Biochemist: A lone tryptophan stands out in this site on a STAS domain-containing protein from Gammaproteobacteria. The binder is a helical minibinder of 76 residues.

The target sequence is: MGAAPGETNLPRAKIERQDTRTYGVHGAMTFDSVTDLWRQSMDMFSGETVLQIDLAQVTHTDSAGLALLVEWMREASRQGARIDFLHLPAQMLALAEAANFEQALAGKRGLATS

The starting binder is: SIEEEIEELAEEVLKEKSGTFAAFYLFGMIEKIIKENAKVNPEEAKKFKKLKKEVMKKYIKRVLEEMEEEEEEEEQ

Computed backbone of the complex, before any changes:
């Protein structure tokens, strides 16, 4: 049973709770990880009314990663919760701006002005 | 064709009852096609970059409208 060397020896993407309402995302937010991250995130929506998702530790992102953010907003809305995204990666912010999503991330629900 | 498959999946994602995983799969497929074509067939990659942008805009607009409809129910 020859074990091929795994290119995926790196830690998988994960969500860590930072405090009562803040969760940090670590690693890649891409097609390869968004399904797993979504499944890890189900606990965030259990009874919380205000959620903060900290993206400072995200290393890579793509359009599937942006879709994950959109789906998190959708789920928060279904639960009657508010969700804020902190430290969006510049690449993801650029994609969000092109899609008219920036206003939804910041202006209506965030306290992060200036 | 692959374009037809993407358009059909995009239609499913744009419906109110679309599944979360369909959106992830859609954008992952488009990203993979762009990456695989970037050097060998740059015109094809450019076409899918345009498609990605259009589909993402429609998807986000759909989700924001759904959230607004929910808020309006409470204002009666």
């Amino acid at each position: 049973m020859g074990a091929a060397p795994g290119e995926t020896n790196l830690p998988r993407a994960k969500i860590e709770r930072q405090d009562t309402r803040t969760y940090g995302v670590h690693g890649a937010m891409t097609f390869d990880s968004v399904t797993d991250l979504w499944r890890q995130s189900m606990d965030m929506f259990s009874g919380e009314t205000v959620l903060q998702i900290d993206l400072a530790q995200v290393t890579h992102t793509d359009s599937a990663g942006l879709a994950l953010l959109v789906e998190w907003m959708r789920e928060a809305s279904r639960q009657g919760a508010r969700i804020d995204f902190l430290h969006l990666p510049a690449q993801m912010l650029a994609l969000a701006e092109a899609a008219n999503f920036e206003q939804a991330l910041a202006g209506k629900r965030g306290l992060a002005t200036s | 064709s692959i374009e037809e498959e993407i358009e059909e999946l995009a239609e499913e994602v744009l419906k109110e009852k679309s599944g979360t995983f369909a959106a992830f799969y859609l954008f992952g497929m488009i990203e993979k096609i762009i990456k695989e074509n970037a050097k060998v067939n740059p015109e094809e990659a450019k076409k899918f970059k345009k498609l990605k942008k259009e589909v993402m805009k429609k998807y986000i607009k759909r989700v924001l409208e759904e959230m607004e409809e929910e808020e309006e129910e409470e204002e009666q």

Structural biologist: Every structure here is predicted, and every binding outcome is inferred from those structures, not measured. Each variant is compared with the baseline, the best design so far.

Biochemist: What happens with asparagine in place of the binder's Phe27, methionine in place of Gly28 and glutamine in place of Glu70?

Structural biologist: That variant is predicted to bind far worse. Phe27, in binder helix 2, originally rests against target Ser63, Ala64 and Ala67. The variant cannot be placed reliably, so its contacts offer no explanation.

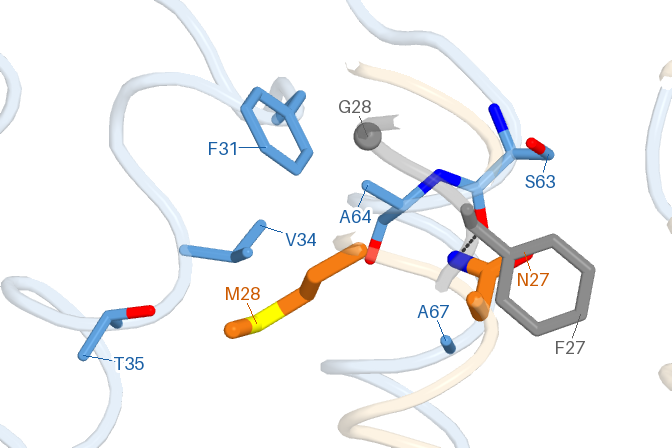
Asparagine in place of Phe27 and methionine in place of Gly28 (old gray, new orange), near target Phe31, Ser63 and Ala64 (blue). The close-ups each come from a single predicted structure, whose polar contacts are dashed; the text goes by what most predictions agree on, which may be fewer bonds.

Biochemist: And asparagine in place of Gly19, with glutamine in place of both Lys57 and Glu70?

Structural biologist: This is expected to enhance affinity, and it becomes the baseline. In helix 3, Gln57 still touches target Ala99 and adds a hydrogen bond to the Ala98 backbone. Gln70 bonds to target Ser77, and binder Ser18, beside the new loop asparagine, to target Arg74. Any of these may help.

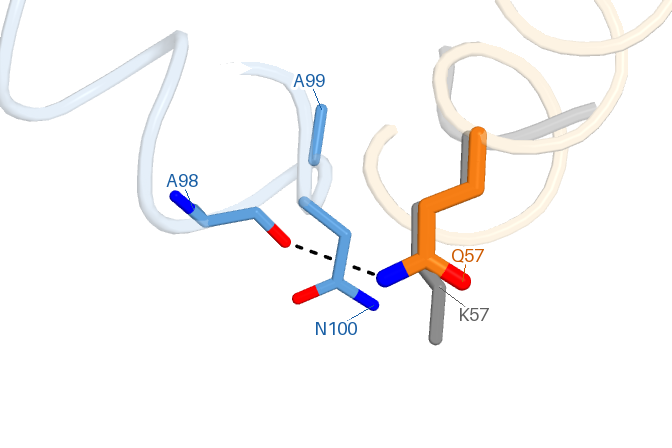
Glutamine in place of Lys57, near target Ala98 and Ala99.

Biochemist: What about aspartate in place of Glu31 and isoleucine in place of Met67?

Structural biologist: A predicted gain, and both changes carry forward. Asp31 keeps its hydrogen bonds to target Ser63 and stops pressing against target Asp62, though the like charges remain close. Ile67 meets the same target residues as methionine: Met73, Arg74 and Ser77. The shorter acid may fit better, but neither change is isolated.

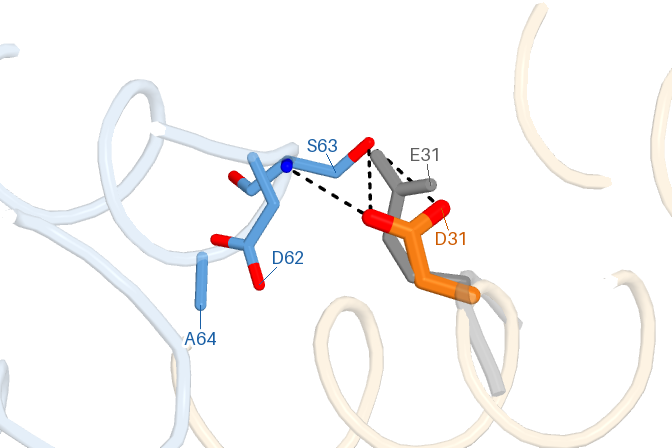
Aspartate in place of Glu31, near target Asp62 and Ser63.

Biochemist: Valine in place of Thr20, histidine in place of Lys52 and glutamate in place of Gln70?

Structural biologist: Together they are expected to reduce affinity. Valine still touches target Trp38 and Glu71 but has no hydroxyl to bond with the latter. His52 keeps a bond to target Ser63 and Glu70 makes one to target Ser77, so the cause is uncertain.

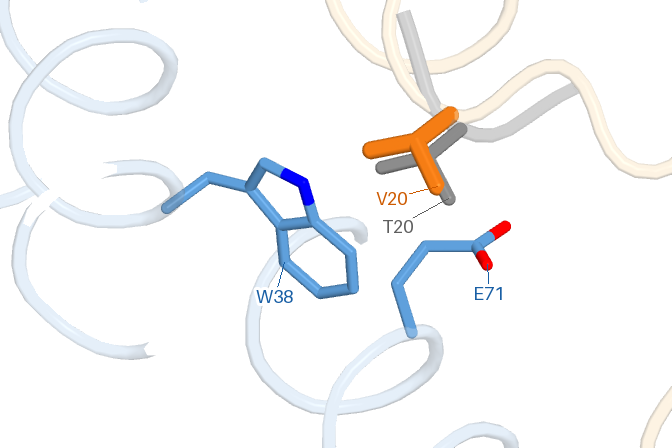
Valine in place of Thr20, near target Trp38 and Glu71.

Biochemist: How about aspartate in place of Met29 and valine in place of Ile60?

Structural biologist: Predicted binding is about the same, so the baseline stays. Position 29 lets go of target Phe31, while the smaller Val60 loses target Val70 but retains Phe101. Those lost contacts appear dispensable.

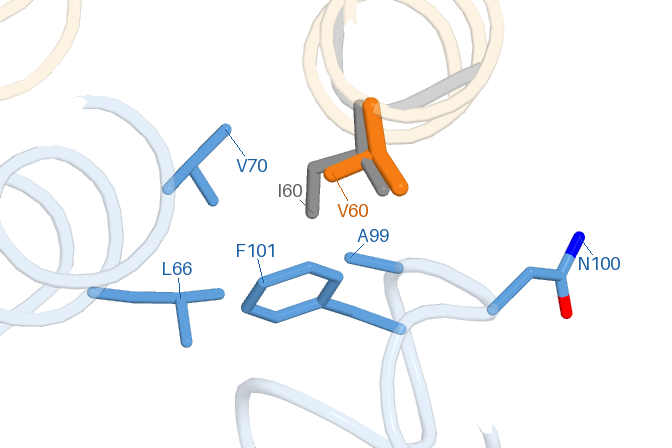
Valine in place of Ile60, near target Val70 and Phe101.

Biochemist: Glutamine in place of Ser18, lysine in place of Thr20 and serine in place of Gln70?

Structural biologist: Expected affinity hardly moves. The loop's backbone bond to target Arg74 goes, as does position 20's bond to target Glu71, although lysine still lies against Glu71 and Trp38. This suggests the missing hydroxyl alone doesn't explain the Val20 variant.

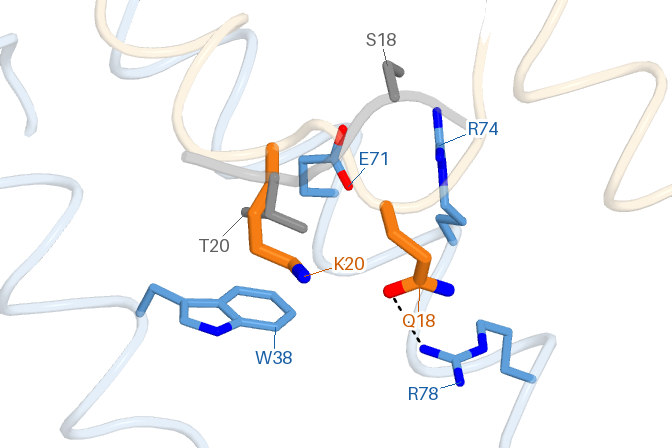
Lysine in place of Thr20 and glutamine in place of Ser18, near target Trp38, Glu71 and Arg74.

Biochemist: What of alanine in place of Phe27 and methionine in place of Gln57?

Structural biologist: A large predicted loss. Methionine lacks glutamine's amide, and the bond to the target's Ala98 backbone disappears. Ala27 still touches target Ser63 but offers much less surface, and binder Met56 loses target Leu66. Either change could be responsible.

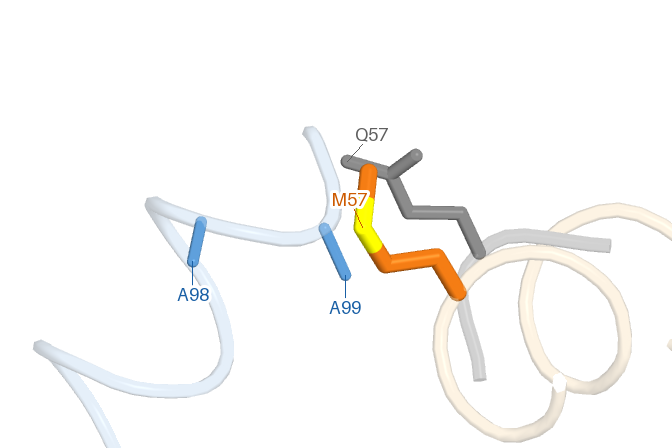
Methionine in place of Gln57, near target Ala98 and Ala99.

Biochemist: Suppose methionine in place of Gln57 comes with tryptophan in place of both Val63 and Leu64?

Structural biologist: That is expected to reduce affinity sharply. The bond to target Ala98 is again absent. The tryptophans keep their predecessors' partners, but binder Ile60 loses target Val70, so their bulk may disturb how helix 3 sits.

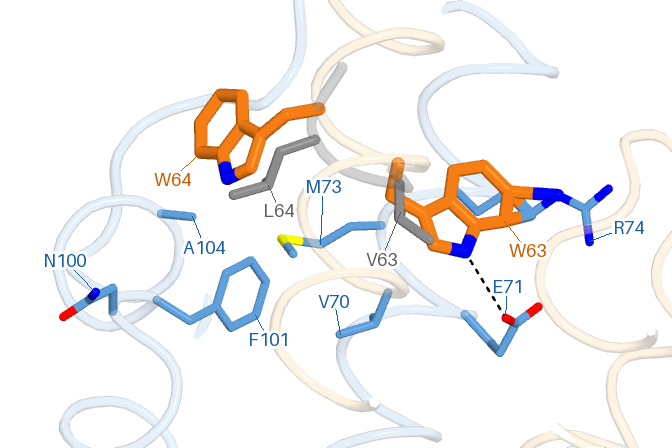
Tryptophan in place of Val63 and Leu64, near target Val70, Arg74, Phe101 and Ala104.

Biochemist: Valine in place of Phe21, with leucine in place of both Phe27 and Ile60?

Structural biologist: The variant is predicted to bind much worse. Phe21 lies against target Thr35 and Trp38, whereas valine only grazes Thr35. The leucines preserve their positions' contacts, but binder Tyr59 loses its bond to the target's Ala67 backbone. Being hydrophobic is apparently not enough without a matching shape.

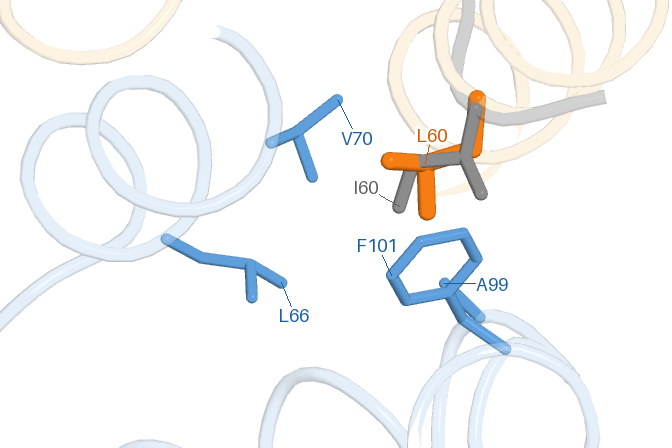
Leucine in place of Ile60, near target Val70 and Phe101.

Biochemist: And glutamate in place of Phe21, phenylalanine in place of Ala23 and leucine in place of Ile60?

Structural biologist: Here too the predicted loss is large. Glu21 reaches target Thr35 but not Trp38, Phe23 makes little contact, and Gln57 loses its bond to target Ala98. Missing aromatic packing is a plausible cause, though Leu60 is also common to both variants.

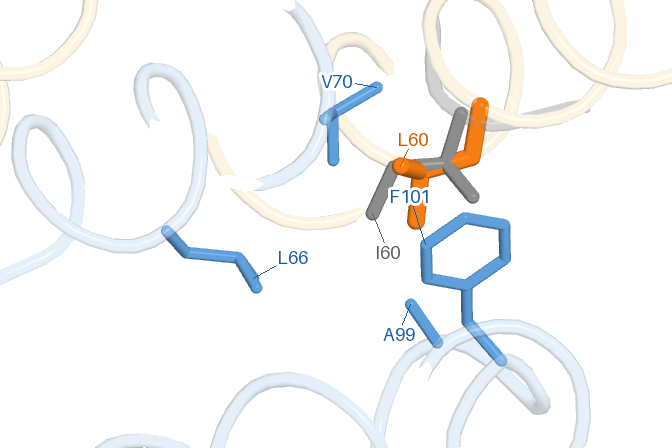
Leucine in place of Ile60, near target Leu66, Val70 and Phe101.

Biochemist: What about glutamate in place of Ile67 and glutamine in place of Glu68?

Structural biologist: No appreciable difference in affinity is predicted. Position 67 trades packing against target Met73, Arg74 and Ser77 for a salt bridge to target Lys108, which may compensate. Position 68 makes no lasting contact either way.

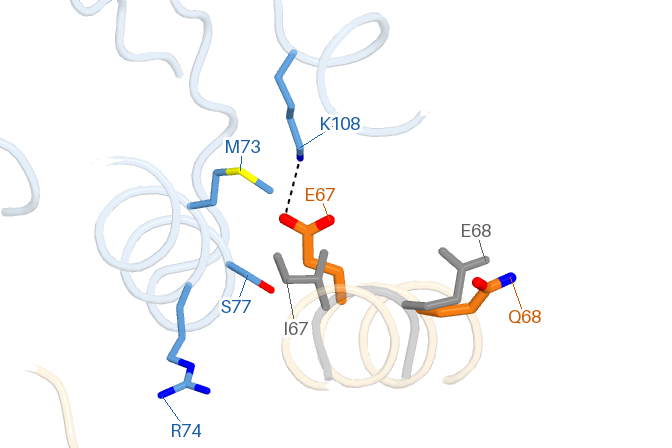
Glutamate in place of Ile67 and glutamine in place of Glu68, near target Met73 and Lys108.

Biochemist: Leucine in place of Phe21, glutamate in place of Val63 and tryptophan in place of the binder's Glu71?

Structural biologist: Expected affinity falls steeply. Leu21 misses target Trp38, and Trp71 finds no steady partner. Glu63 forms a salt bridge with target Arg74, but it also sits beside the target's hydrophobic Val70 and acidic Glu71, which may cost more than the bridge returns.

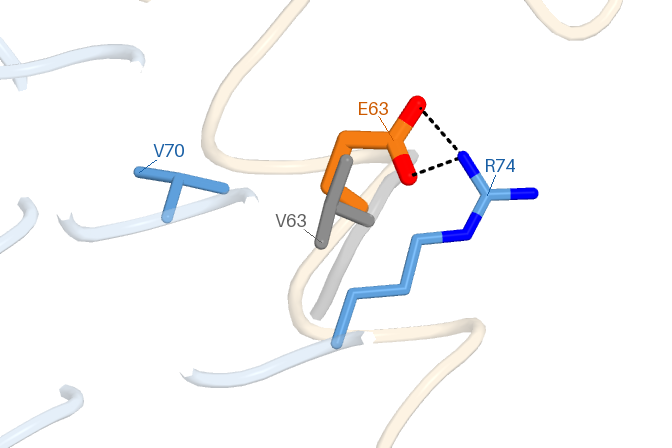
Glutamate in place of Val63, near target Val70 and Arg74.

Biochemist: Serine in place of Lys52, with phenylalanine in place of both Gln57 and Ile67?

Structural biologist: This one is predicted to bind far worse. Ser52 cannot keep lysine's bond to target Ser63, binder Asp31 loses its bond to that residue's backbone, and Phe57 makes none to target Ala98. Phe67 keeps isoleucine's partners, so the polar losses seem the likelier cause.

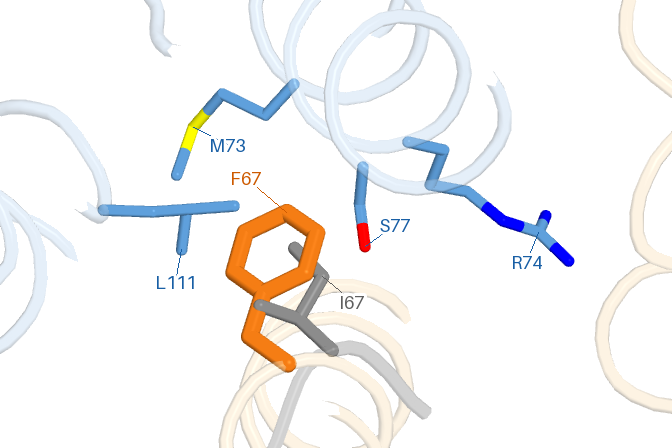
Phenylalanine in place of Ile67, near target Met73, Arg74 and Ser77.

Biochemist: How do isoleucine in place of Phe24, arginine in place of Tyr25 and glutamate in place of Gln70 fare?

Structural biologist: They bring a predicted loss. The Phe24 ring spans target Val34, Thr35, Trp38, Ala67, Leu68 and Glu71, while isoleucine reaches only Val34 and Leu68. Arg25 merely brushes target Phe31, where tyrosine rests. Reduced packing probably matters, although Glu70 could contribute.

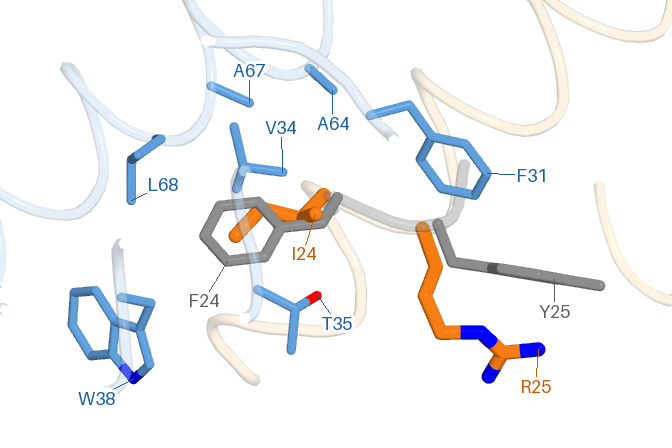
Isoleucine in place of Phe24 and arginine in place of Tyr25, near target Phe31, Val34, Trp38 and Leu68.

Biochemist: Glutamine in place of Glu66 and arginine in place of Gln70?

Structural biologist: Predicted affinity stays roughly level. Gln66 gives up salt bridges to target Arg74 and Arg78. Arg70 bonds to target Ser77 and lies against Arg78 despite their like charge, perhaps offsetting that loss.

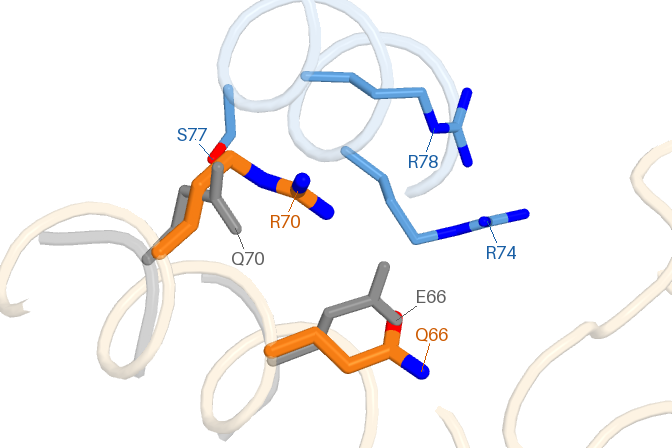
Arginine in place of Gln70 and glutamine in place of Glu66, near target Arg74, Ser77 and Arg78.

Biochemist: And lysine in place of both Ile60 and Glu66?

Structural biologist: The pair is expected to reduce affinity greatly. Lys60 loses target Val70 and Phe101, and Lys66 loses the target arginines. A positive charge probably suits neither a hydrophobic patch nor a basic one, but the effects can't be separated.

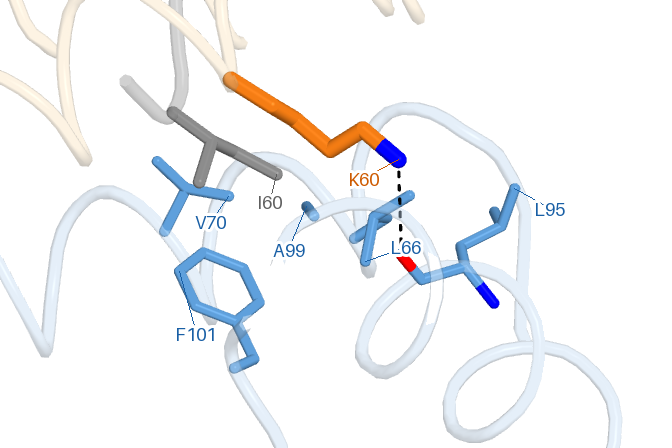
Lysine in place of Ile60, near target Val70, Ala99 and Phe101.

Biochemist: Which design comes out best overall?

Structural biologist: The predictions favor the third variant. It carries asparagine in place of Gly19, aspartate in place of Glu31, isoleucine in place of Met67, and glutamine in place of both Lys57 and Glu70.

Its sequence is: SIEEEIEELAEEVLKEKSNTFAAFYLFGMIDKIIKENAKVNPEEAKKFKKLKKEVMQKYIKRVLEEIEEQEEEEEQ

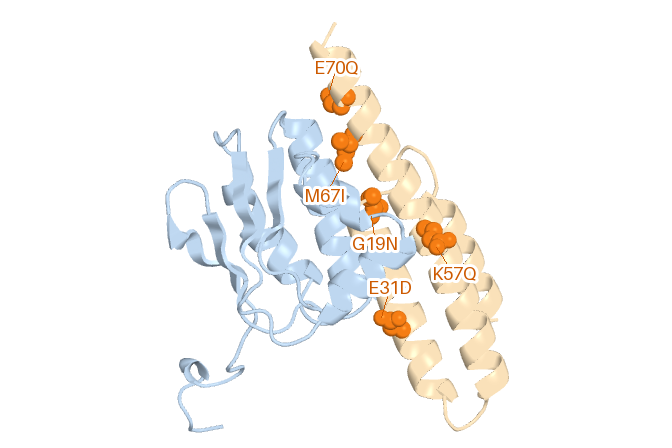
The final complex, with the target pale blue, the binder pale orange and side chains that differ from the start as orange spheres.

Biochemist: So what does this target want from a binder?

Structural biologist: On binder helix 2, the predictions favor phenylalanines at 21 and 24 against target Trp38, and retaining Tyr25 and Phe27. On helix 3, they favor compact hydrophobic side chains at 60, 63 and 64, over target Val70 and Phe101. Binder Met56 and Tyr59 also line the interface but are never varied.

The favored polar contacts are from binder Gln57 to the target's Ala98 backbone, and from binder Asp31 and Lys52 to target Ser63. Binder positions 18, 29 and 67 look more tolerant, and 66 can be acidic or, alongside Arg70, neutral.

The predictions argue against removing those aromatic rings, putting hydrophobic residues at 57, crowding 63 and 64 with tryptophans, placing charge at 60 or 63, or facing the target arginines with lysine at 66. Because every variant combines changes, each of these preferences remains an inference.